Varying a nanobody against a bacterial thioesterase

The target is a thioesterase from an Oceanospirillaceae bacterium.

Target sequence: MISLEQLKKDYVDVIPVVVKWGEMDAFQHVNNTVYIRYIEDGRLGIFERLGMAEDLRATNKGPIFASITCDYLAPVTYPDTVWVASNIQQTSDKKITLEQVIYSEKLGKLAAKATSLCIYYDYQALRSCEITKNISQALDELNS

Starting nanobody, numbered sequentially rather than by an antibody scheme: EVQLVESGGGLVQAGGSLRLSCVASGITFGSYSMAWYRQPPGNERDWVATIYAENTAYADSVKGRFTVSRDNAKNTLYLQMNSLEPEDTATYYCWDERRRIWGQGTLVTVSS

Co-folded model of the target and the binder:
């Protein structure tokens, strides 16, 4: 059983997301597609922490989301706050991999686990590219 | 040089209120995660509250009593502390998650 305190120790980035009443479906649980949006919130949050938006504006290079695998472990219900915890690594010259979990405050346990792949992309040349030096350095610093 | 400077601490009787401020210099706040931590005398630094965009979250010990907010135009993070208890006595620190910068801290003492 993992606690929020332990979650903050095990993951390099942990953000809160408030569950909204309208995110529940007819079965009175948060819809599975919304879990993917919570995962996206965590991904975009850690990208902002790394300065990717600024680097994209300077270089025209940034990540494109390629794939996700998500294991749904427990139903989330309103009201709740979930915590999206992320670890992130450069896994090739072009690839970033995220390992992410959703922790439910109300349930006191993990509600989902996901792995995501992003590929670096040159928006001017319209093809994949190497991760920029600034972002590779920011990733190294985050994980050091 | 980038700095976070907390203010608003002091001595207050139990049941009272204080508002802490944390002003950033040398940087402009974005929407990224900011937090308050506190270190009771002789203890480790404990998480108090986090703000990330419009989302807020609180440690169980302060829920319903403390409110975190920010004003990006003033580069200022706030912690409104109501219904203070002696156990809230600590040095309070703001934390910029993106830049991994701590403020200098501001002491809050709650007397019974």
């Amino acid at each position: 059983m993992i606690s929020l305190e332990q979650l903050k120790k095990d993951y390099v980035d942990v953000i809160p997301v408030v569950v909204k009443w309208g995110e529940m479906d007819a079965f009175q649980h948060v819809n599975n597609t919304v879990y993917i949006r919570y995962i996206e919130d965590g991904r975009l949050g850690i990208f902002e922490r790394l300065g990717m938006a600024e680097d994209l504006r300077a270089t025209n290079k940034g990540p494109i989301f390629a794939s996700i695998t998500c294991d749904y472990l427990a139903p989330v219900t309103y009201p709740d706050t979930v915590w999206v915890a992320s670890n992130i690594q450069q896994t090739s010259d072009k690839k970033i991999t995220l390992e992410q979990v959703i922790y439910s405050e109300k349930l006191g346990k993990l509600a989902a686990k996901a792995t995501s792949l992003c590929i670096y992309y040159d928006y001017q040349a319209l093809r994949s590219c190497e991760i920029t030096k600034n972002i590779s350095q920011a990733l190294d610093e985050l994980n050091s | 040089e980038v700095q976070l400077v907390e203010s608003g601490g002091g001595l207050v009787q139990a049941g009272g209120s204080l508002r802490l401020s944390c002003v950033a210099s040398g940087i402009t706040f974005g929407s990224y995660s900011m937090a308050w931590y506190r270190q009771p005398p002789g203890n480790e630094r404990d998480w108090v509250a986090t703000i990330y965009a419009e989302n807020t979250a609180y440690a169980d010990s302060v829920k319903g009593r403390f409110t975190v907010s920010r004003d990006n135009a003033k580069n200022t993070l706030y912690l409104q502390m109501n219904s203070l208890e002696p156990e809230d006595t600590a040095t309070y620190y703001c934390w910029d998650e993106r830049r991994r910068i701590w403020g200098q801290g501001t002491l809050v003492t709650v007397s019974s």

All structures here are modelled, and each effect on binding is calculated from the modelled interface, not measured.

What happens with glutamine in place of Glu97 and tyrosine in place of Arg98, both in the binder's CDR3? Glu97 forms a salt bridge and a backbone hydrogen bond with the target's Arg49, but lies near its like-charged Asp13. Arg98 rests against Arg49 and pairs with the target's Glu54.

Prediction: The calculation favors the pair, and both are carried forward. Gln97 keeps the bond to Arg49 and adds one to the target's Val14 backbone, while Tyr98 lies against Arg49 and bonds to it through its own backbone. Removing two like-charge pairings may outweigh the lost salt bridges.

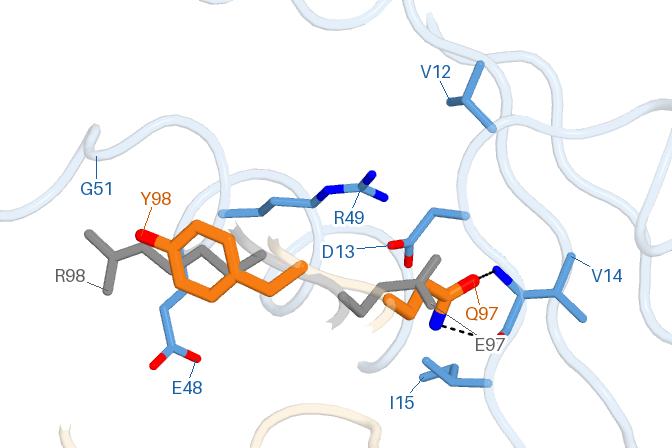
Gln97 and Tyr98 near the target's Asp13, Val14 and Arg49, with old side chains gray, new ones orange and target residues blue. These views use one predicted model apiece and draw its polar contacts as dashes; the discussion ignores those that don't recur across predictions.

How does a variant fare with valine in place of Ser31, tyrosine in place of Asn55 and asparagine in place of Tyr98? Ser31, in CDR1, grazes the target's Glu48, and Tyr98 covers its Arg49. Asn55, in CDR2, lies along the target strand from Pro16 to Val18 and hydrogen-bonds to the Val18 backbone.

Prediction: The variant is much less likely to bind, by the model, which cannot place it reliably. Two established contacts change at once, so either loss could be responsible.

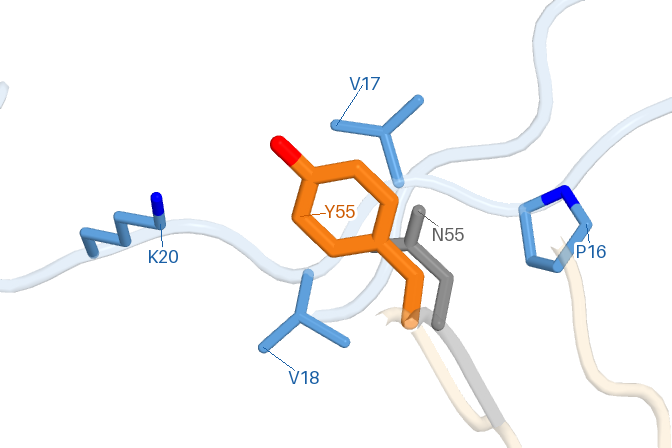
Tyrosine in place of Asn55, with the target's Pro16, Val17 and Val18.

What about valine in place of Ser33, tryptophan in place of Thr50 and isoleucine in place of Thr56? In CDR1, Ser33 only brushes the target's Val14 and Ile15. In CDR2, Thr50 touches the target's Pro16 and Trp83, while Thr56 skims its Val18 and Thr81.

Prediction: Predicted affinity increases, and all three join the best design so far. Val33 settles against Ile15, and Trp50 spans the target's Lys8, Val14, Pro16 and Trp83, while Ile56 stays marginal. The binder's Gln97 also gains a hydrogen bond to the target's Asp13. Fuller coverage of a largely nonpolar patch probably helps, though the credit cannot be divided.

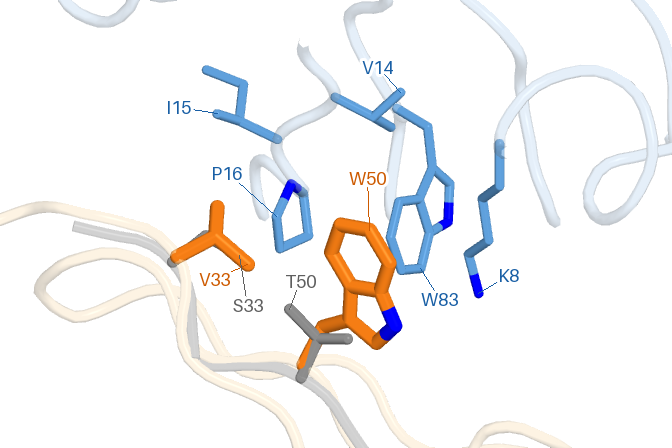
Trp50 and Val33 with the target's Lys8, Val14, Ile15, Pro16 and Trp83.

What is the effect of tryptophan in place of Ala57? This CDR2 alanine sits against the target's Pro16 and Trp83.

Prediction: The predicted effect is strongly negative, and no dependable complex emerges. A methyl group already reaches the target here, so there is probably no room for an indole ring.

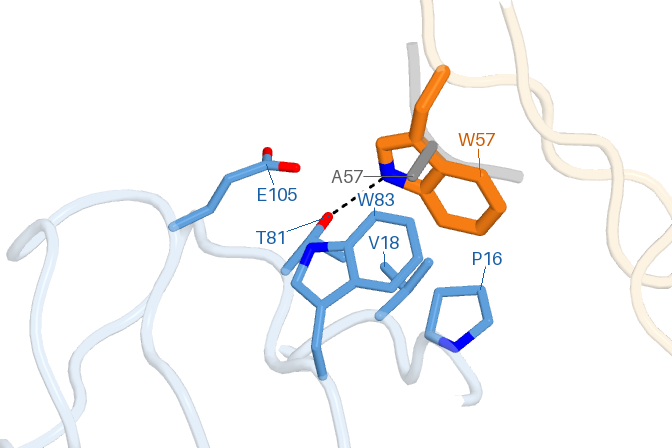
Tryptophan in place of Ala57, with the target's Pro16, Trp83 and Glu105.

What follows from aspartate in place of Ser31, arginine in place of Tyr32 and leucine in place of Arg100? In the current model, Ser31 hydrogen-bonds to the target's Glu48, which Tyr32 just reaches. Arg100, in CDR3, bonds to the backbone of the target's Leu142, although it lies near the positive Arg49.

Prediction: The calculation heavily disfavors this variant and leaves its position uncertain. Aspartate may be repelled by Glu48, and leucine cannot supply arginine's hydrogen bond, but neither is tested alone.

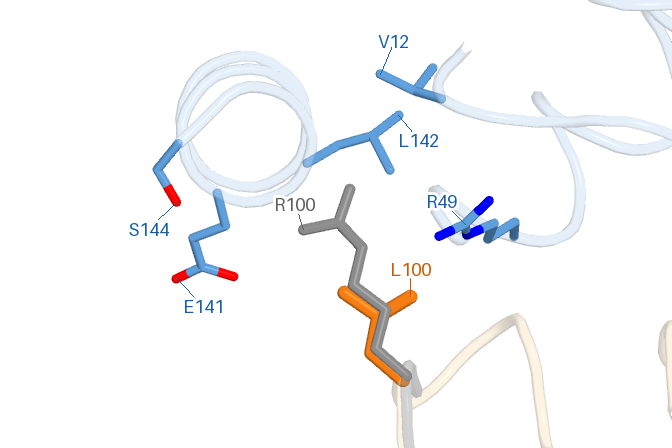
Leucine in place of Arg100, overlaid on the earlier pose with the target's Arg49 and Leu142.

How does the model respond to glutamate in place of Tyr98? The tyrosine lies against the target's Arg49 and hydrogen-bonds to it through its backbone.

Prediction: Predicted affinity decreases sharply, with no trustworthy binding arrangement. A salt bridge to Arg49 might seem attractive, but the target's Glu48 is next door. The position may need a large, flat group against Arg49, which tyrosine and the original arginine both offer.

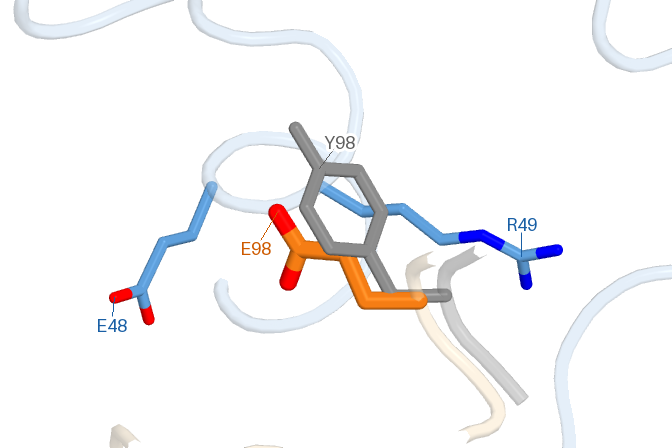
Glutamate in place of Tyr98, overlaid on the earlier pose with the target's Glu48 and Arg49.

What if phenylalanine in place of Tyr52 accompanies glutamate in place of Tyr98? Tyr52, in CDR2, rests on the target's Ile15 and Pro16, and Tyr98 on its Arg49.

Prediction: Binding is far less likely, by the model, and the pose is unresolved. Glu98 has this effect by itself, so the variant says little about the hydroxyl group of Tyr52.

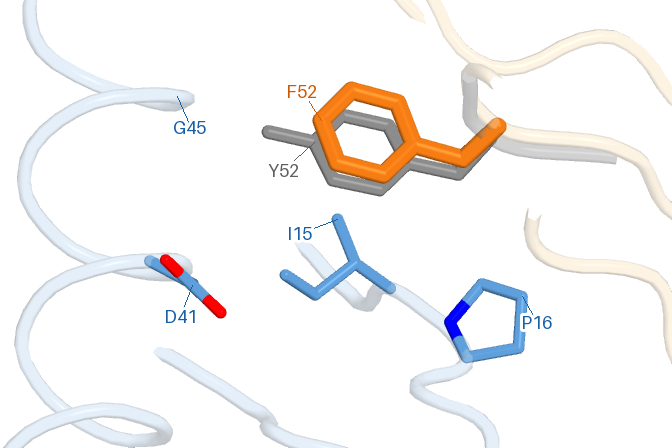
Phenylalanine in place of Tyr52, overlaid on the earlier pose with the target's Ile15 and Pro16.

What comes of valine in place of Asn55? The asparagine runs along the target's Pro16, Val17 and Val18, bonding to the backbone of the last.

Prediction: The calculation strongly disfavors valine and finds no convincing fit. Although the neighboring target side chains are nonpolar, the exposed backbone apparently needs a compact polar partner. That would also account for the earlier variant containing Tyr55.

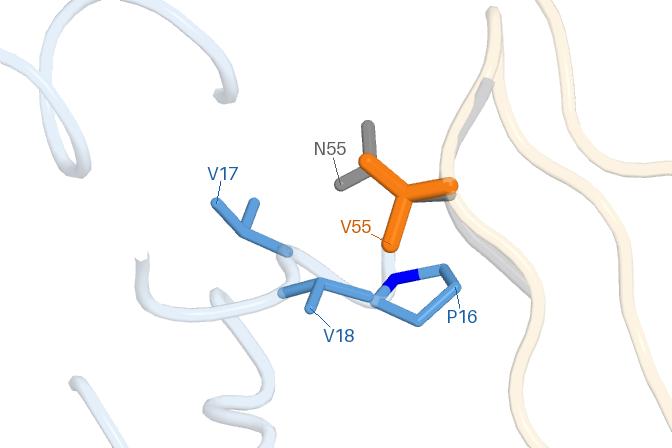
Valine in place of Asn55, overlaid on the earlier pose with the target's Pro16, Val17 and Val18.

What does lysine in place of Ala53 do? This CDR2 alanine has no lasting contact with the target.

Prediction: The predicted effect is positive, and Lys53 is kept. The lysine makes no lasting contact either, so direct interactions do not explain the gain.

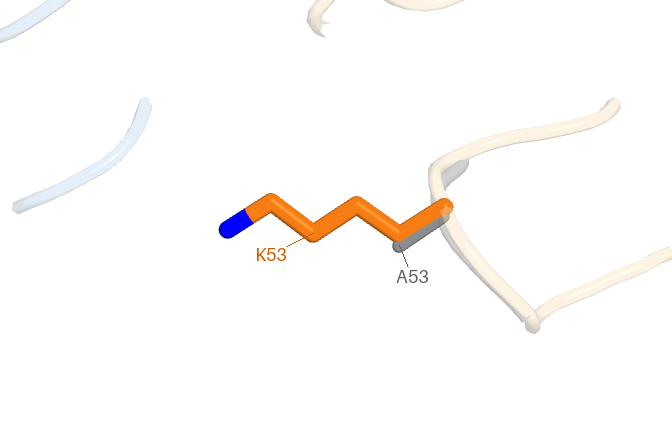
Lysine in place of Ala53, with no target residue near enough to be drawn.

How about tyrosine in place of Ser31 and phenylalanine in place of Trp50? Ser31 now only grazes the target's Glu48, while Trp50 covers its Lys8, Val14, Pro16 and Trp83.

Prediction: Predicted affinity decreases greatly, although a complex is still modelled. Tyr31 remains at the fringe, and Phe50 keeps its other partners but loses Val14. The smaller ring may leave the patch underfilled, though Tyr31 could contribute too.

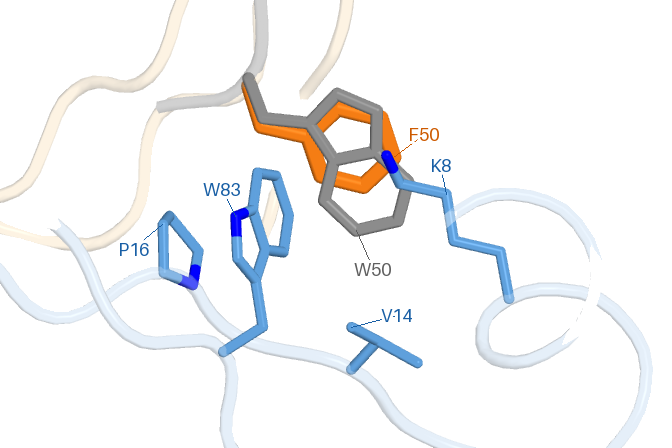
Phenylalanine in place of Trp50, with the target's Lys8, Val14, Pro16 and Trp83.

What results from isoleucine in place of Tyr52 and arginine in place of Tyr98? Tyr52 contacts the target's Ile15 and Pro16. Tyr98 lies on the target's Arg49 and by now also hydrogen-bonds to that residue's backbone.

Prediction: This pair is strongly disfavored by the calculation, which settles on no reliable pose. The starting design docks with Arg98, so suspicion falls partly on losing the ring at 52. Restoring a positive charge beside Arg49 may also matter.

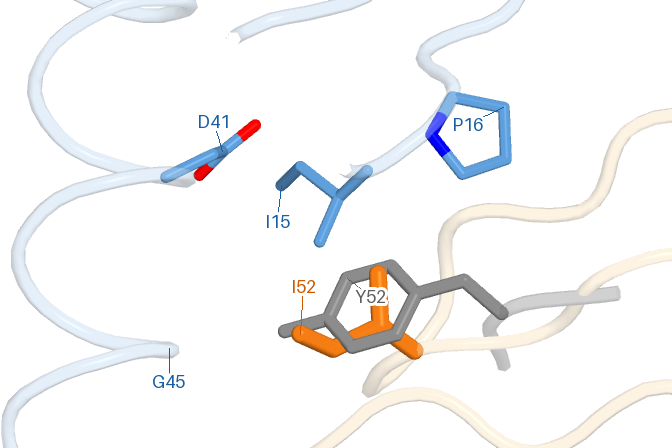
Isoleucine in place of Tyr52, with the target's Ile15 and Pro16.

What happens with aspartate in place of Trp50 and serine in place of Ala57? Trp50 reaches the target's Lys8, Val14, Pro16 and Trp83, and Ala57 also touches Trp83.

Prediction: The model rates this variant much less likely to bind. Both new residues still touch Trp83 and gain polar contacts: Asp50 forms a salt bridge with Lys8, and Ser57 a hydrogen bond with the target's Glu105. These apparently cannot compensate for position 50 no longer covering Val14 and Pro16.

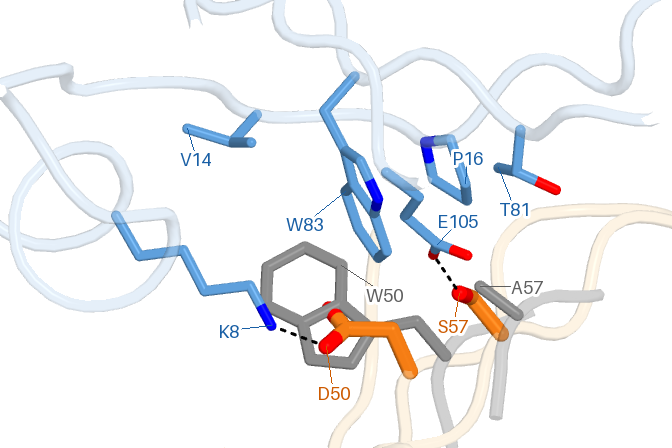
Asp50 and Ser57 with the target's Lys8, Val14, Pro16, Trp83 and Glu105.

How do tyrosine in place of Asn55 and lysine in place of Gln97 fare? Asn55 bonds to the target's Val18 backbone. Gln97 bonds to the target's Asp13, Val14 backbone and Arg49.

Prediction: The predicted effect is large and negative, and the binder's placement becomes doubtful. Lysine could pair with Asp13, but may be repelled by Arg49. Losing Asn55 might be enough alone, as the valine variant suggests.

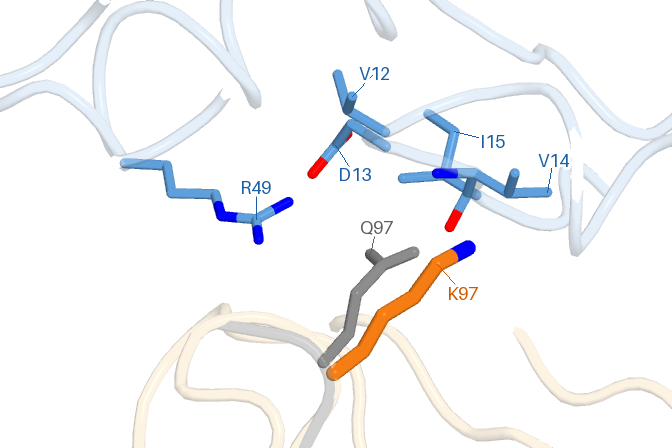
Lysine in place of Gln97, overlaid on the earlier pose with the target's Asp13, Val14 and Arg49.

What about valine in place of Tyr32, glycine in place of Ala57 and serine in place of Arg100? Tyr32 now brushes the target's Arg49, Ala57 touches its Trp83, and Arg100 both rests on and bonds to its Leu142.

Prediction: Predicted affinity decreases steeply, and the model offers no credible complex. All three side chains shrink, plausibly giving up contacts in several places, but their effects cannot be separated.

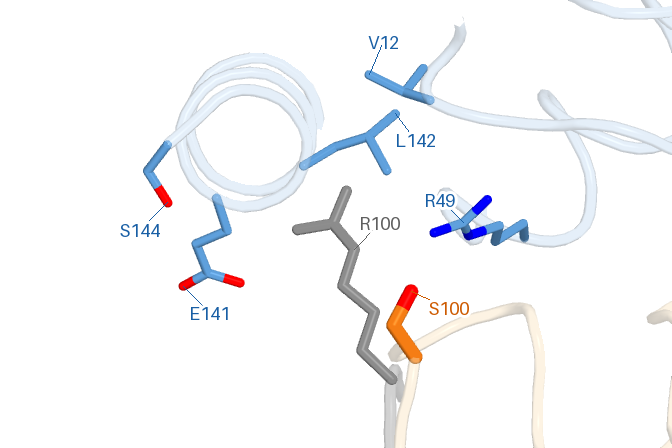
Serine in place of Arg100, with the target's Arg49, Glu141 and Leu142.

What is the effect of valine in place of both Gln97 and Tyr98, with phenylalanine in place of Arg100? These CDR3 residues hydrogen-bond to the target's Asp13, Val14, Arg49 and Leu142.

Prediction: The calculation weighs heavily against this variant and cannot position it with confidence. None of the new side chains can hydrogen-bond, which probably suits this polar part of the site poorly.

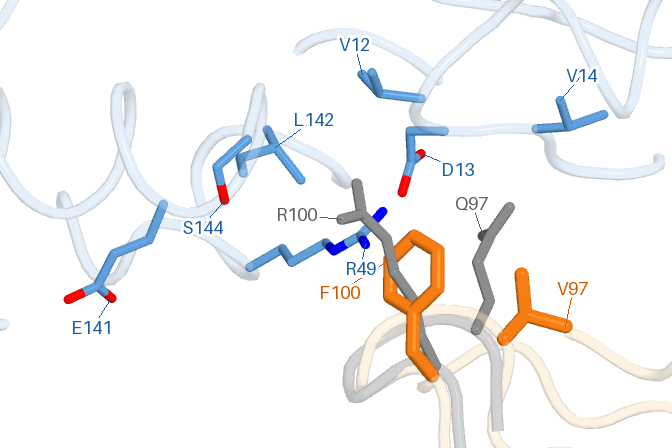
Val97 and Phe100, overlaid on the earlier pose with the target's Asp13, Val14, Arg49 and Leu142.

The best design overall carries Val33, Trp50, Lys53, Ile56, Gln97 and Tyr98. The calculation favors it far above the starting nanobody and models its interface confidently.

Final sequence: EVQLVESGGGLVQAGGSLRLSCVASGITFGSYVMAWYRQPPGNERDWVAWIYKENIAYADSVKGRFTVSRDNAKNTLYLQMNSLEPEDTATYYCWDQYRRIWGQGTLVTVSS

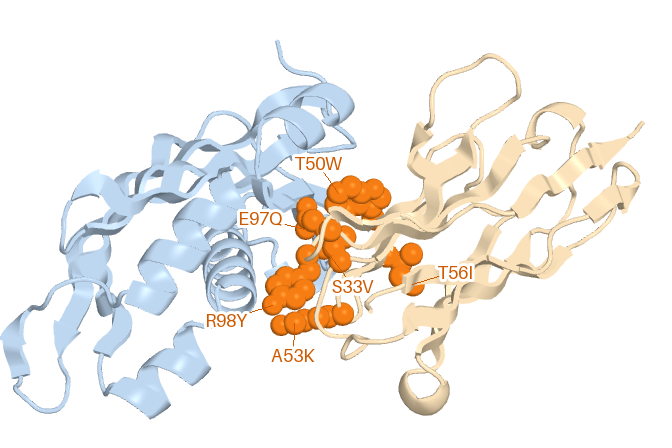
The whole final complex, with the target pale blue, the binder pale orange and side chains that differ from the start as orange spheres.

Against this target, the predictions favor broad nonpolar coverage of its Val14, Ile15, Pro16 and Trp83, supplied by the binder's Val33, Trp50 and Tyr52, with a small Ala57 alongside. They favor compact amides that reach the target's backbone, with Asn55 bonding to Val18 and Gln97 to Val14. In CDR3, Tyr98 covers the target's Arg49 and Arg100 holds its Leu142, although Arg100 is never varied alone. The binder's framework adds Trp47 against the target's Glu5 and Trp83, and Lys63 paired with its Glu105. Lys53 is favored for reasons the contacts do not reveal.

The clearest things to avoid, according to the predictions, are bulk at binder position 57, a nonpolar side chain at 55 and a negative charge at 98. Variants that shrink Trp50 are also disfavored, even when they gain a salt bridge.